Minibinder design against terminase

The target was terminase, possibly a single domain of it, with the sequence: MEIVEIAKMIEAKIKSLELGREILKEYAQEKAETIGTYDKAMAKTIIALKNGAEFNLDGHVVKNPLTTVTERIARGICFQEKIDMELAEAKYKNAIVGMSAISSELNGYQSIFRHLEERG

The starting minibinder was: SREDEEEARAREIERLIEDAEGDLDLLEAIDDLVIEFLKRFGPDSPYAKRVVKEQRRAFFEAIAEETQ

This is the structural model for those sequences.
């Protein structure tokens, strides 16, 4: 592998890291928003259940559940918000792992570049 | 194929939902399997939508039976 090819790889990885940092900002914001949305939905649902609100869950009516199952019911009601939150978290974590992999590759190419320069 | 793997996994989760027989602890454990399915295959396919729908149906039926 020629030194010019290695320099091109270094430049490409730097550009990928720059882009990845902007993507991470977006994913971190989405993660925060989905956490807020889930927490809000849970609180509203639990309060509504405790205040005697009636819920129609796919044709099943739930009213005045025992306090021991109220949170469990709310988790079921808010399952879509939980899915959204978990997917946003996974997307964020995967982007961090991808950035770390790019950084490790960059370090590798920089070491090769320095070695080739020292020989010449 | 990837679609064959998705279908097989979705059917396996559906079998677990049926085998839970309305046990809320088992159904909540299956929630984690549904989420992992969605992480692996994405949330937008017909298999993903069916698995979510079946899990919600089973859970709500079990809740209704327990609260009546």
């Amino acid at each position: 592998m020629e030194i010019v090819e290695i320099a091109k790889m270094i430049e490409a990885k730097i550009k990928s890291l720059e882009l990845g940092r902007e993507i991470l900002k977006e994913y971190a914001q989405e993660k925060a928003e989905t956490i807020g949305t889930y927490d809000k939905a849970m609180a509203k649902t639990i309060i509504a259940l405790k205040n005697g609100a009636e819920f129609n869950l796919d044709g099943h009516v739930v009213k005045n559940p025992l306090t021991t199952v109220t949170e469990r019911i709310a988790r079921g009601i808010c399952f879509q918000e939980k899915i959204d939150m978990e997917l946003a978290e996974a997307k964020y974590k995967n982007a961090i792992v991808g950035m770390s992999a790019i950084s490790s590759e960059l370090n590798g190419y920089q070491s090769i570049f320095r070695h080739l320069e020292e020989r010449g | 194929s990837r679609e064959d793997e998705e279908e097989a996994r979705a059917r396996e989760i559906e079998r677990l939902i049926e085998d839970a027989e309305g046990d809320l602890d088992l159904l909540e454990a299956i929630d984690d399997l549904v989420i992992e399915f969605l992480k692996r295959f994405g949330p937008d396919s017909p298999y993903a939508k069916r698995v979510v729908k079946e899990q919600r149906r089973a859970f709500f039926e079990a809740i209704a039976e327990e609260t009546q």

All structures and changes in binding described here were predicted by a computational model, not measured.

The first variant combined E28W and L38F and scored far below the starting design, the initial reference. On the binder's second helix, Glu28 had formed salt bridges with the target's Arg72 and Arg75, and Leu38 had rested against its Ile83. No reliable complex was predicted, so either the lost charge or the added bulk could have been responsible.

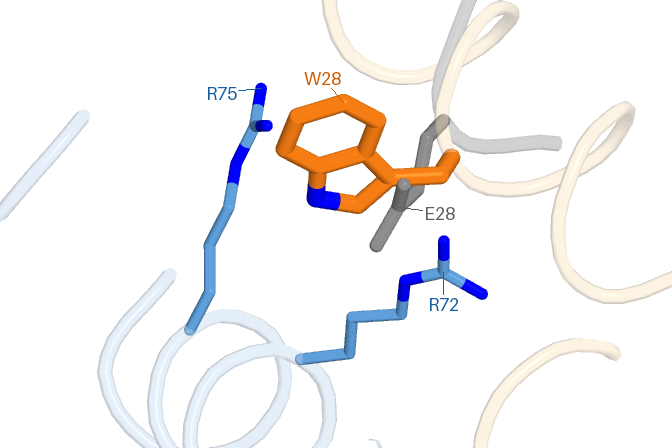
E28W beside the target's Arg72 and Arg75, with the old side chain in gray, the new one in orange and target residues in blue. Throughout, dashed lines are the polar contacts of just the one model drawn; only those that persist from model to model count as bonds in the text.

With L38F and R57E, predicted binding was greatly reduced. Phe38 reached the target's Leu87 as well as Ile83, but the binder shifted and its Val52 lost Ile83. Binder Arg57, on the third helix, had only grazed the target's Asp58, and Glu57 made no stable contact. Crowding by the ring, which was also present in the first variant, was a plausible cause.

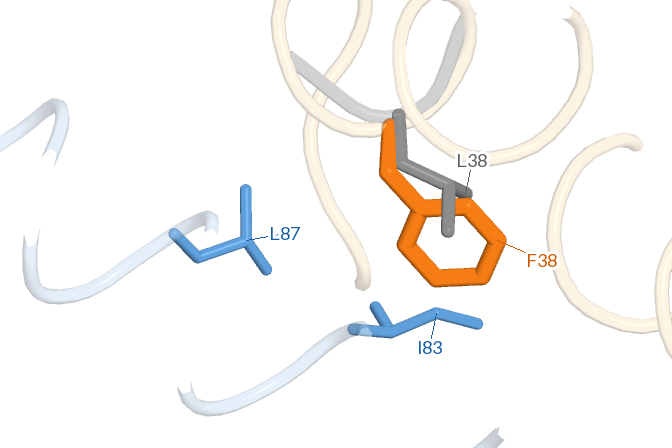
L38F with the target's Ile83 and Leu87.

F59Q and F60I, both on the third helix, were predicted to weaken binding. Gln59 lay against the target's Phe79 instead of Arg72 and Gly76. Ile60 kept the target's Leu57 and Asp58 and gained His60, but gave up Gly76 and Ile77. The smaller, branched side chain may have covered this patch less well than the ring.

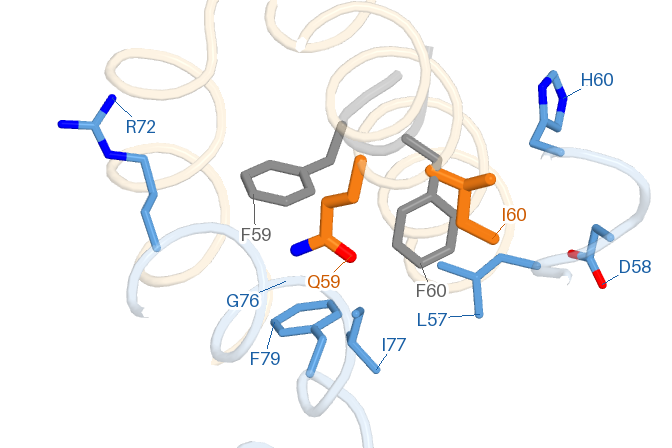
F60I and F59Q among the target's Leu57, Asp58, His60, Arg72, Gly76, Ile77 and Phe79.

The variant with D25E and F60R was inferior to the reference by the score. Binder Asp25 had formed a salt bridge with the target's Arg72, which the longer Glu25 hardly reached. Arg60 gained a salt bridge to the target's Asp58 but lost Gly76 and Ile77. The new charge pair apparently did not make up for these losses.

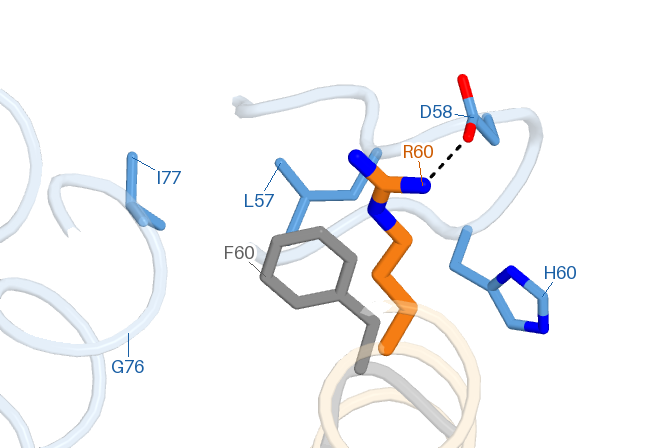
F60R near the target's Leu57, Asp58, Gly76 and Ile77.

D31L together with S45T improved predicted binding. Asp31, on the second helix, had placed a charge against the target's Phe79, whereas Leu31 packed against both Phe79 and Ile83. Binder Ile35 also gained Ile83, Leu38 gained Leu87 and Arg56 paired with the target's Asp58, although Glu28 lost Arg72. Loop position 45 had no lasting target contact as either residue, so the better hydrophobic match at 31 was the likelier cause. This variant became the reference, and both substitutions were carried forward.

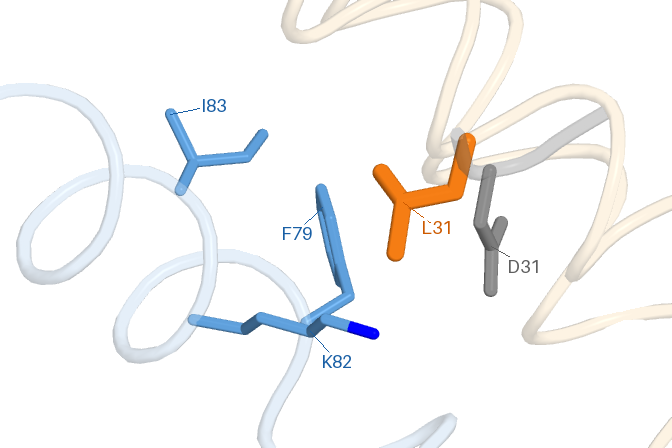
D31L facing the target's Phe79, Lys82 and Ile83.

L31I with V52A was expected to reduce affinity sharply, and no trustworthy pose emerged. Binder Leu31 and Val52 had both touched the target's Ile83, from different helices. Isoleucine branches closer to the backbone than leucine and alanine is shorter than valine, so the pair may have loosened the packing there.

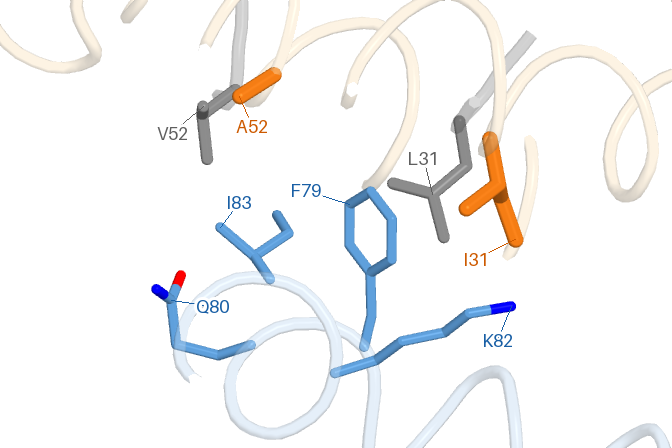
L31I and V52A around the target's Phe79, Gln80, Lys82 and Ile83.

The K39R and I63K variant scored far below the reference. Binder Lys39 had lain along the target's Glu86 and Ala90. Ile63, on the third helix, had by now settled among the target's Leu57, Val62, Ile73, Gly76 and Ile77. The model could not place the variant with confidence, but a charge in that nonpolar pocket seemed the more disruptive change.

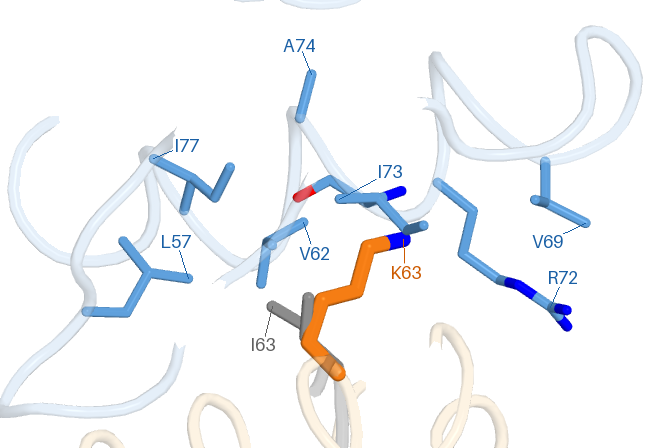
I63K near the target's Leu57, Val62, Ile73 and Ile77, with the variant laid onto the earlier design's pose.

Predicted binding fell steeply with F60N and Q68F. In the reference, binder Phe60 contacted the target's Leu57, Asp58 and Phe79. Asn60 kept Leu57 and hydrogen-bonded to Asp58 but lost Phe79, again suggesting that a polar contact was a poor trade for the ring. At the binder's C-terminus, Phe68 also gave up the hydrogen bond that Gln68 had made to the backbone of the target's Val61.

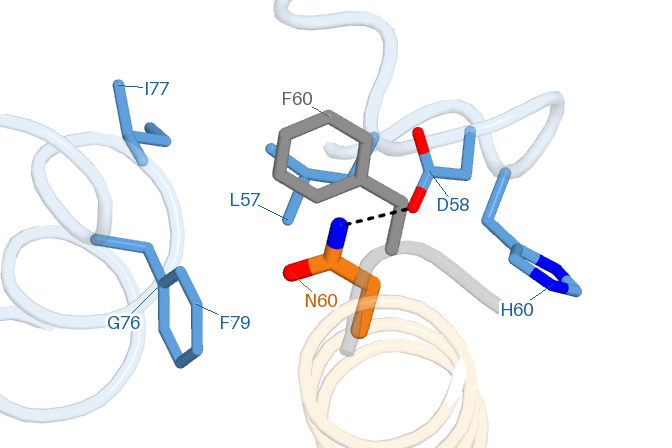
F60N with the target's Leu57, Asp58 and Phe79.

L31F and K39E were predicted to weaken binding considerably. Phe31 retained the target's Phe79 and Ile83 and added Lys82, while binder Ile35 lost Lys82. Glu39 kept the target's Ala90 but no longer touched Glu86, probably because the two negative charges repelled each other.

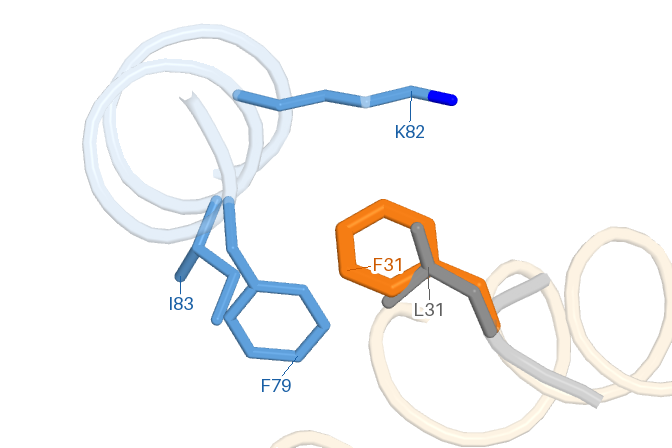
L31F against the target's Phe79, Lys82 and Ile83.

When L31F was paired with F59Y instead, predicted binding was essentially unchanged, and the reference stayed. Phe31 made the same contacts as in the previous variant. Tyr59 kept the target's Gly76 and Phe79 and added Arg72, including a hydrogen bond to its backbone, but binder Ile35 lost Ile83 and Leu38 lost Leu87. A ring at 31 thus seemed tolerable, which pointed to K39E as the likelier cause of the preceding drop.

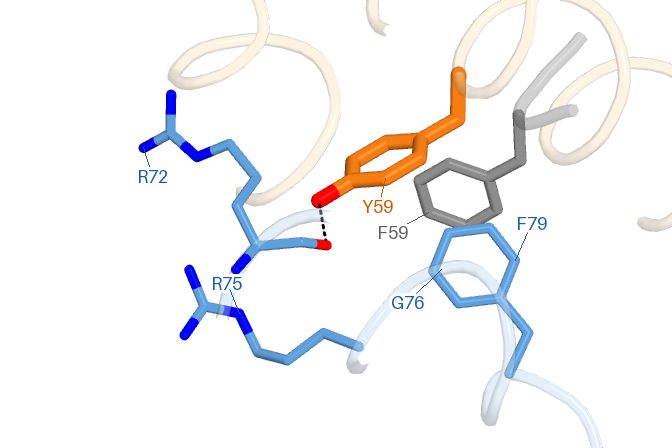
F59Y beside the target's Arg72, Gly76 and Phe79.

By the score, the D25N and I35L variant was far inferior. Asn25 turned the salt bridge with the target's Arg72 into a neutral hydrogen bond. Leu35, on the second helix, held the target's Ile83 and Glu86 but not Lys82. Both substitutions were conservative, so the size of the drop suggested that charge at 25, exact shape at 35, or both mattered.

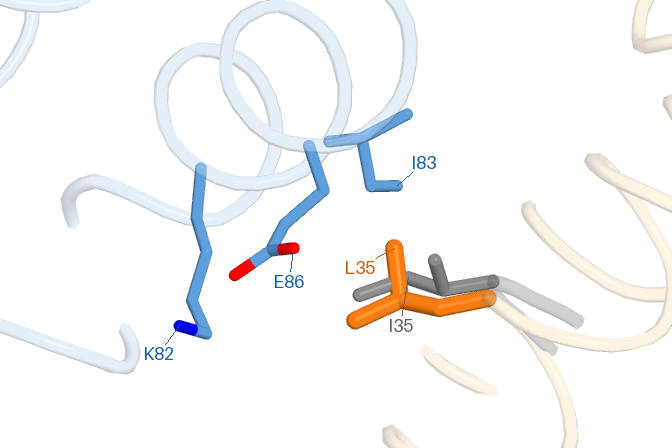
I35L with the target's Lys82, Ile83 and Glu86.

F59N with A62G was expected to enhance affinity. Binder Phe59 had leaned on the target's Gly76 and Phe79, while Asn59 hydrogen-bonded to the backbone of Gly76. Glycine leaves the backbone accessible, which may suit a short polar partner, and the longer Gln59 had made no such bond. Position 62 had no steady target contact before or after, though its effect was not tested separately. Both substitutions were kept in the new reference.

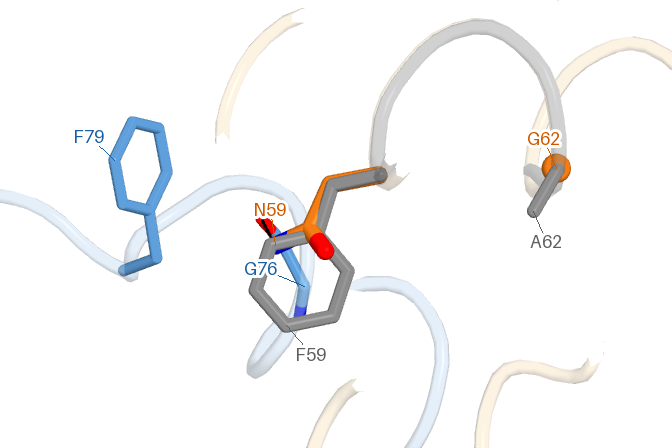
F59N and A62G, shown with the target's Gly76 and Phe79.

I35E and I63N greatly reduced predicted binding and left no dependable model of the complex. Glu35 would have brought a negative charge next to the target's Ile83 and Glu86, and Asn63 an amide into the pocket lined by its Leu57, Val62, Ile73 and Ile77. Either loss of hydrophobic packing might have been enough.

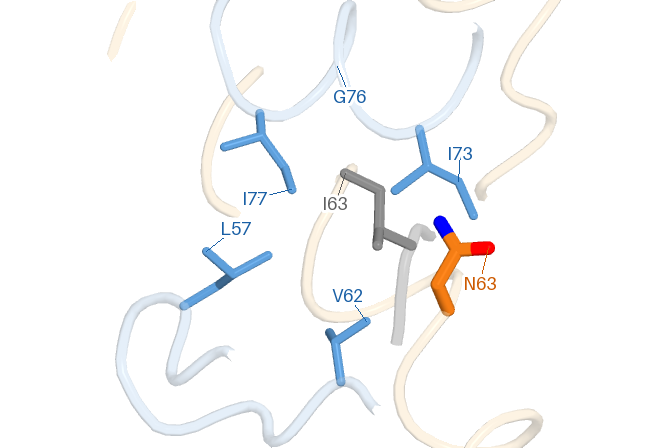
I63N among the target's Leu57, Val62, Ile73, Gly76 and Ile77, with the variant laid onto the earlier design's pose.

The variant carrying K39Y and E66D scored far below the reference, in which binder Lys39 formed a salt bridge with the target's Glu86. Tyr39 left Glu86 and Ala90 for the target's Lys91 and Asn94, and binder Asn59 lost its hydrogen bond to Gly76. Glu66 had only brushed the target's Val69 and Asp66 made no stable contact, so the change at 39 probably mattered more.

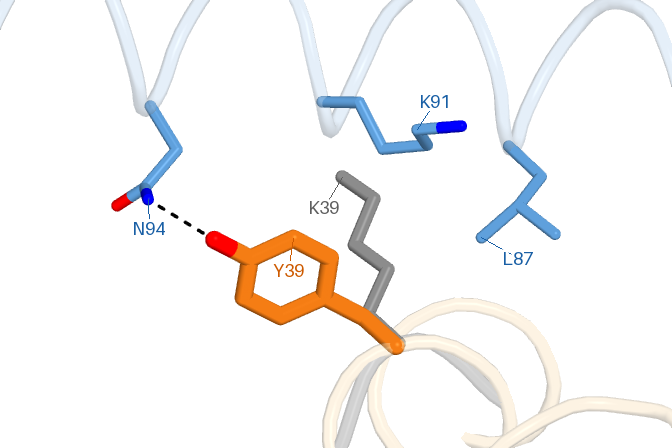
K39Y near the target's Leu87, Lys91 and Asn94, with the old binder laid onto the new pose.

I63Y and A64P were predicted to weaken binding severely, and the pose could not be established. Tyrosine may have been too large for the pocket that binder Ile63 filled. Ala64 had touched the target's His60, and a proline there could also have distorted the binder's third helix.

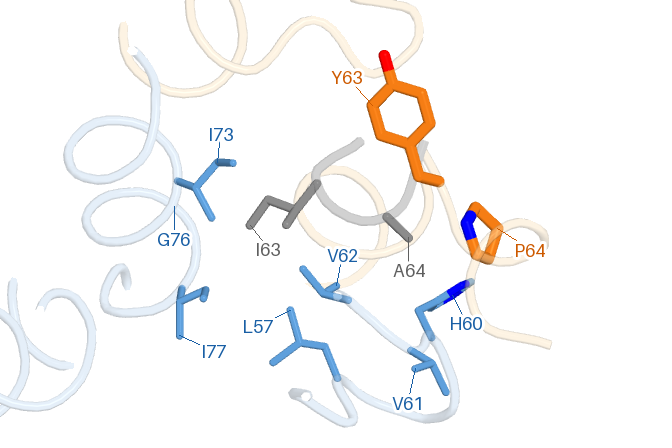
I63Y and A64P near the target's Leu57, His60, Val62, Ile73 and Ile77, with the variant laid onto the earlier design's pose.

With L31D and P43I, expected affinity was much lower. The restored Asp31 touched the target's Phe79 but not Ile83, and loop residue Ile43 scarcely reached the target's Leu87, on which Pro43 had rested. The binder moved, its Leu38 lost Leu87 and its Asn59 lost the bond to Gly76. This fitted a preference for a nonpolar residue at 31, though removing the proline may have contributed.

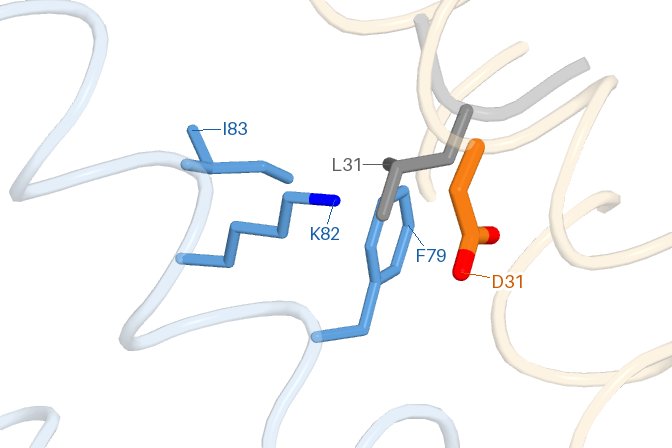
L31D facing the target's Phe79, Lys82 and Ile83.

E61K and E66A left predicted binding about the same, and the reference was retained. Binder Lys61 lay against the target's His60 as Glu61 had, and Ala66 gave up only a marginal contact with the target's Val69. Charge appeared to matter little at these third-helix positions.

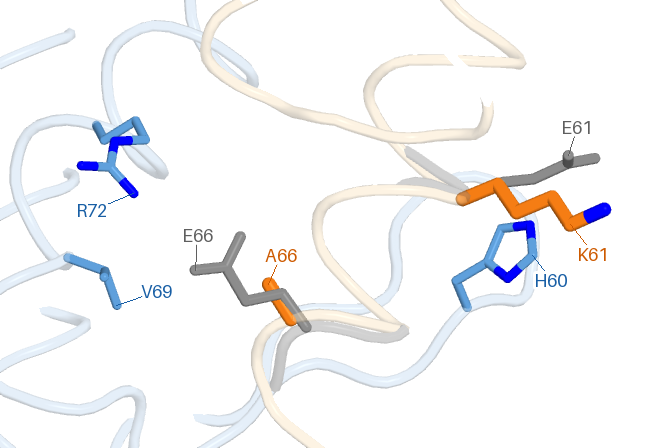
E61K and E66A with the target's His60, Val69 and Arg72.

The best design carried D31L, S45T, F59N and A62G, scored far above the start and had a confidently predicted interface. Its sequence was: SREDEEEARAREIERLIEDAEGDLDLLEAILDLVIEFLKRFGPDTPYAKRVVKEQRRANFEGIAEETQ

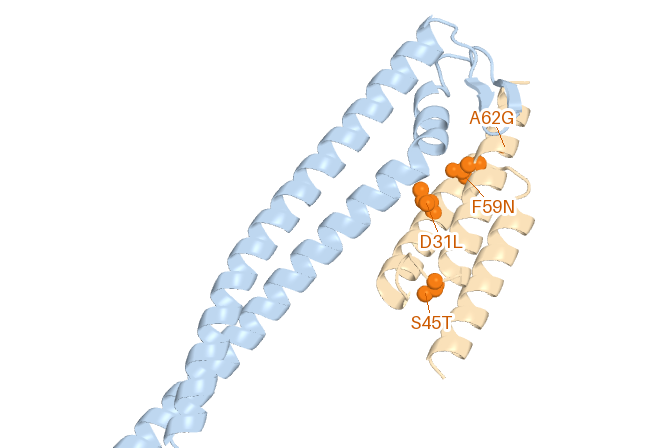
The final complex, with the target in pale blue, the binder in pale orange and side chains that differ from the start as orange spheres.

Overall, the predictions favored well-fitted nonpolar side chains on two patches of the target. Around its Phe79, Ile83 and Leu87, these were binder Leu31, Ile35, Leu38, Pro43 and Val52, with phenylalanine apparently tolerated at 31. Around its Leu57, they were binder Phe60, which also reached Phe79, and Ile63, which filled the pocket formed with Val62, Ile73, Gly76 and Ile77.

The favored polar contacts joined binder Asn59 to the backbone of the target's Gly76, and binder Asp25, Glu28, Asp32, Lys39 and Arg56 to the target's Arg72, Arg75, Lys82, Glu86 and Asp58, respectively. Positions 61 and 66 appeared permissive.

Because substitutions always came in pairs, these preferences remained inferences. The predictions argued against aspartate at 31, a ring at 38, polar or bulky residues at 63 and proline at 64. They also disfavored every replacement tried for Asp25, Ile35, Lys39 and Phe60, even chemically similar ones.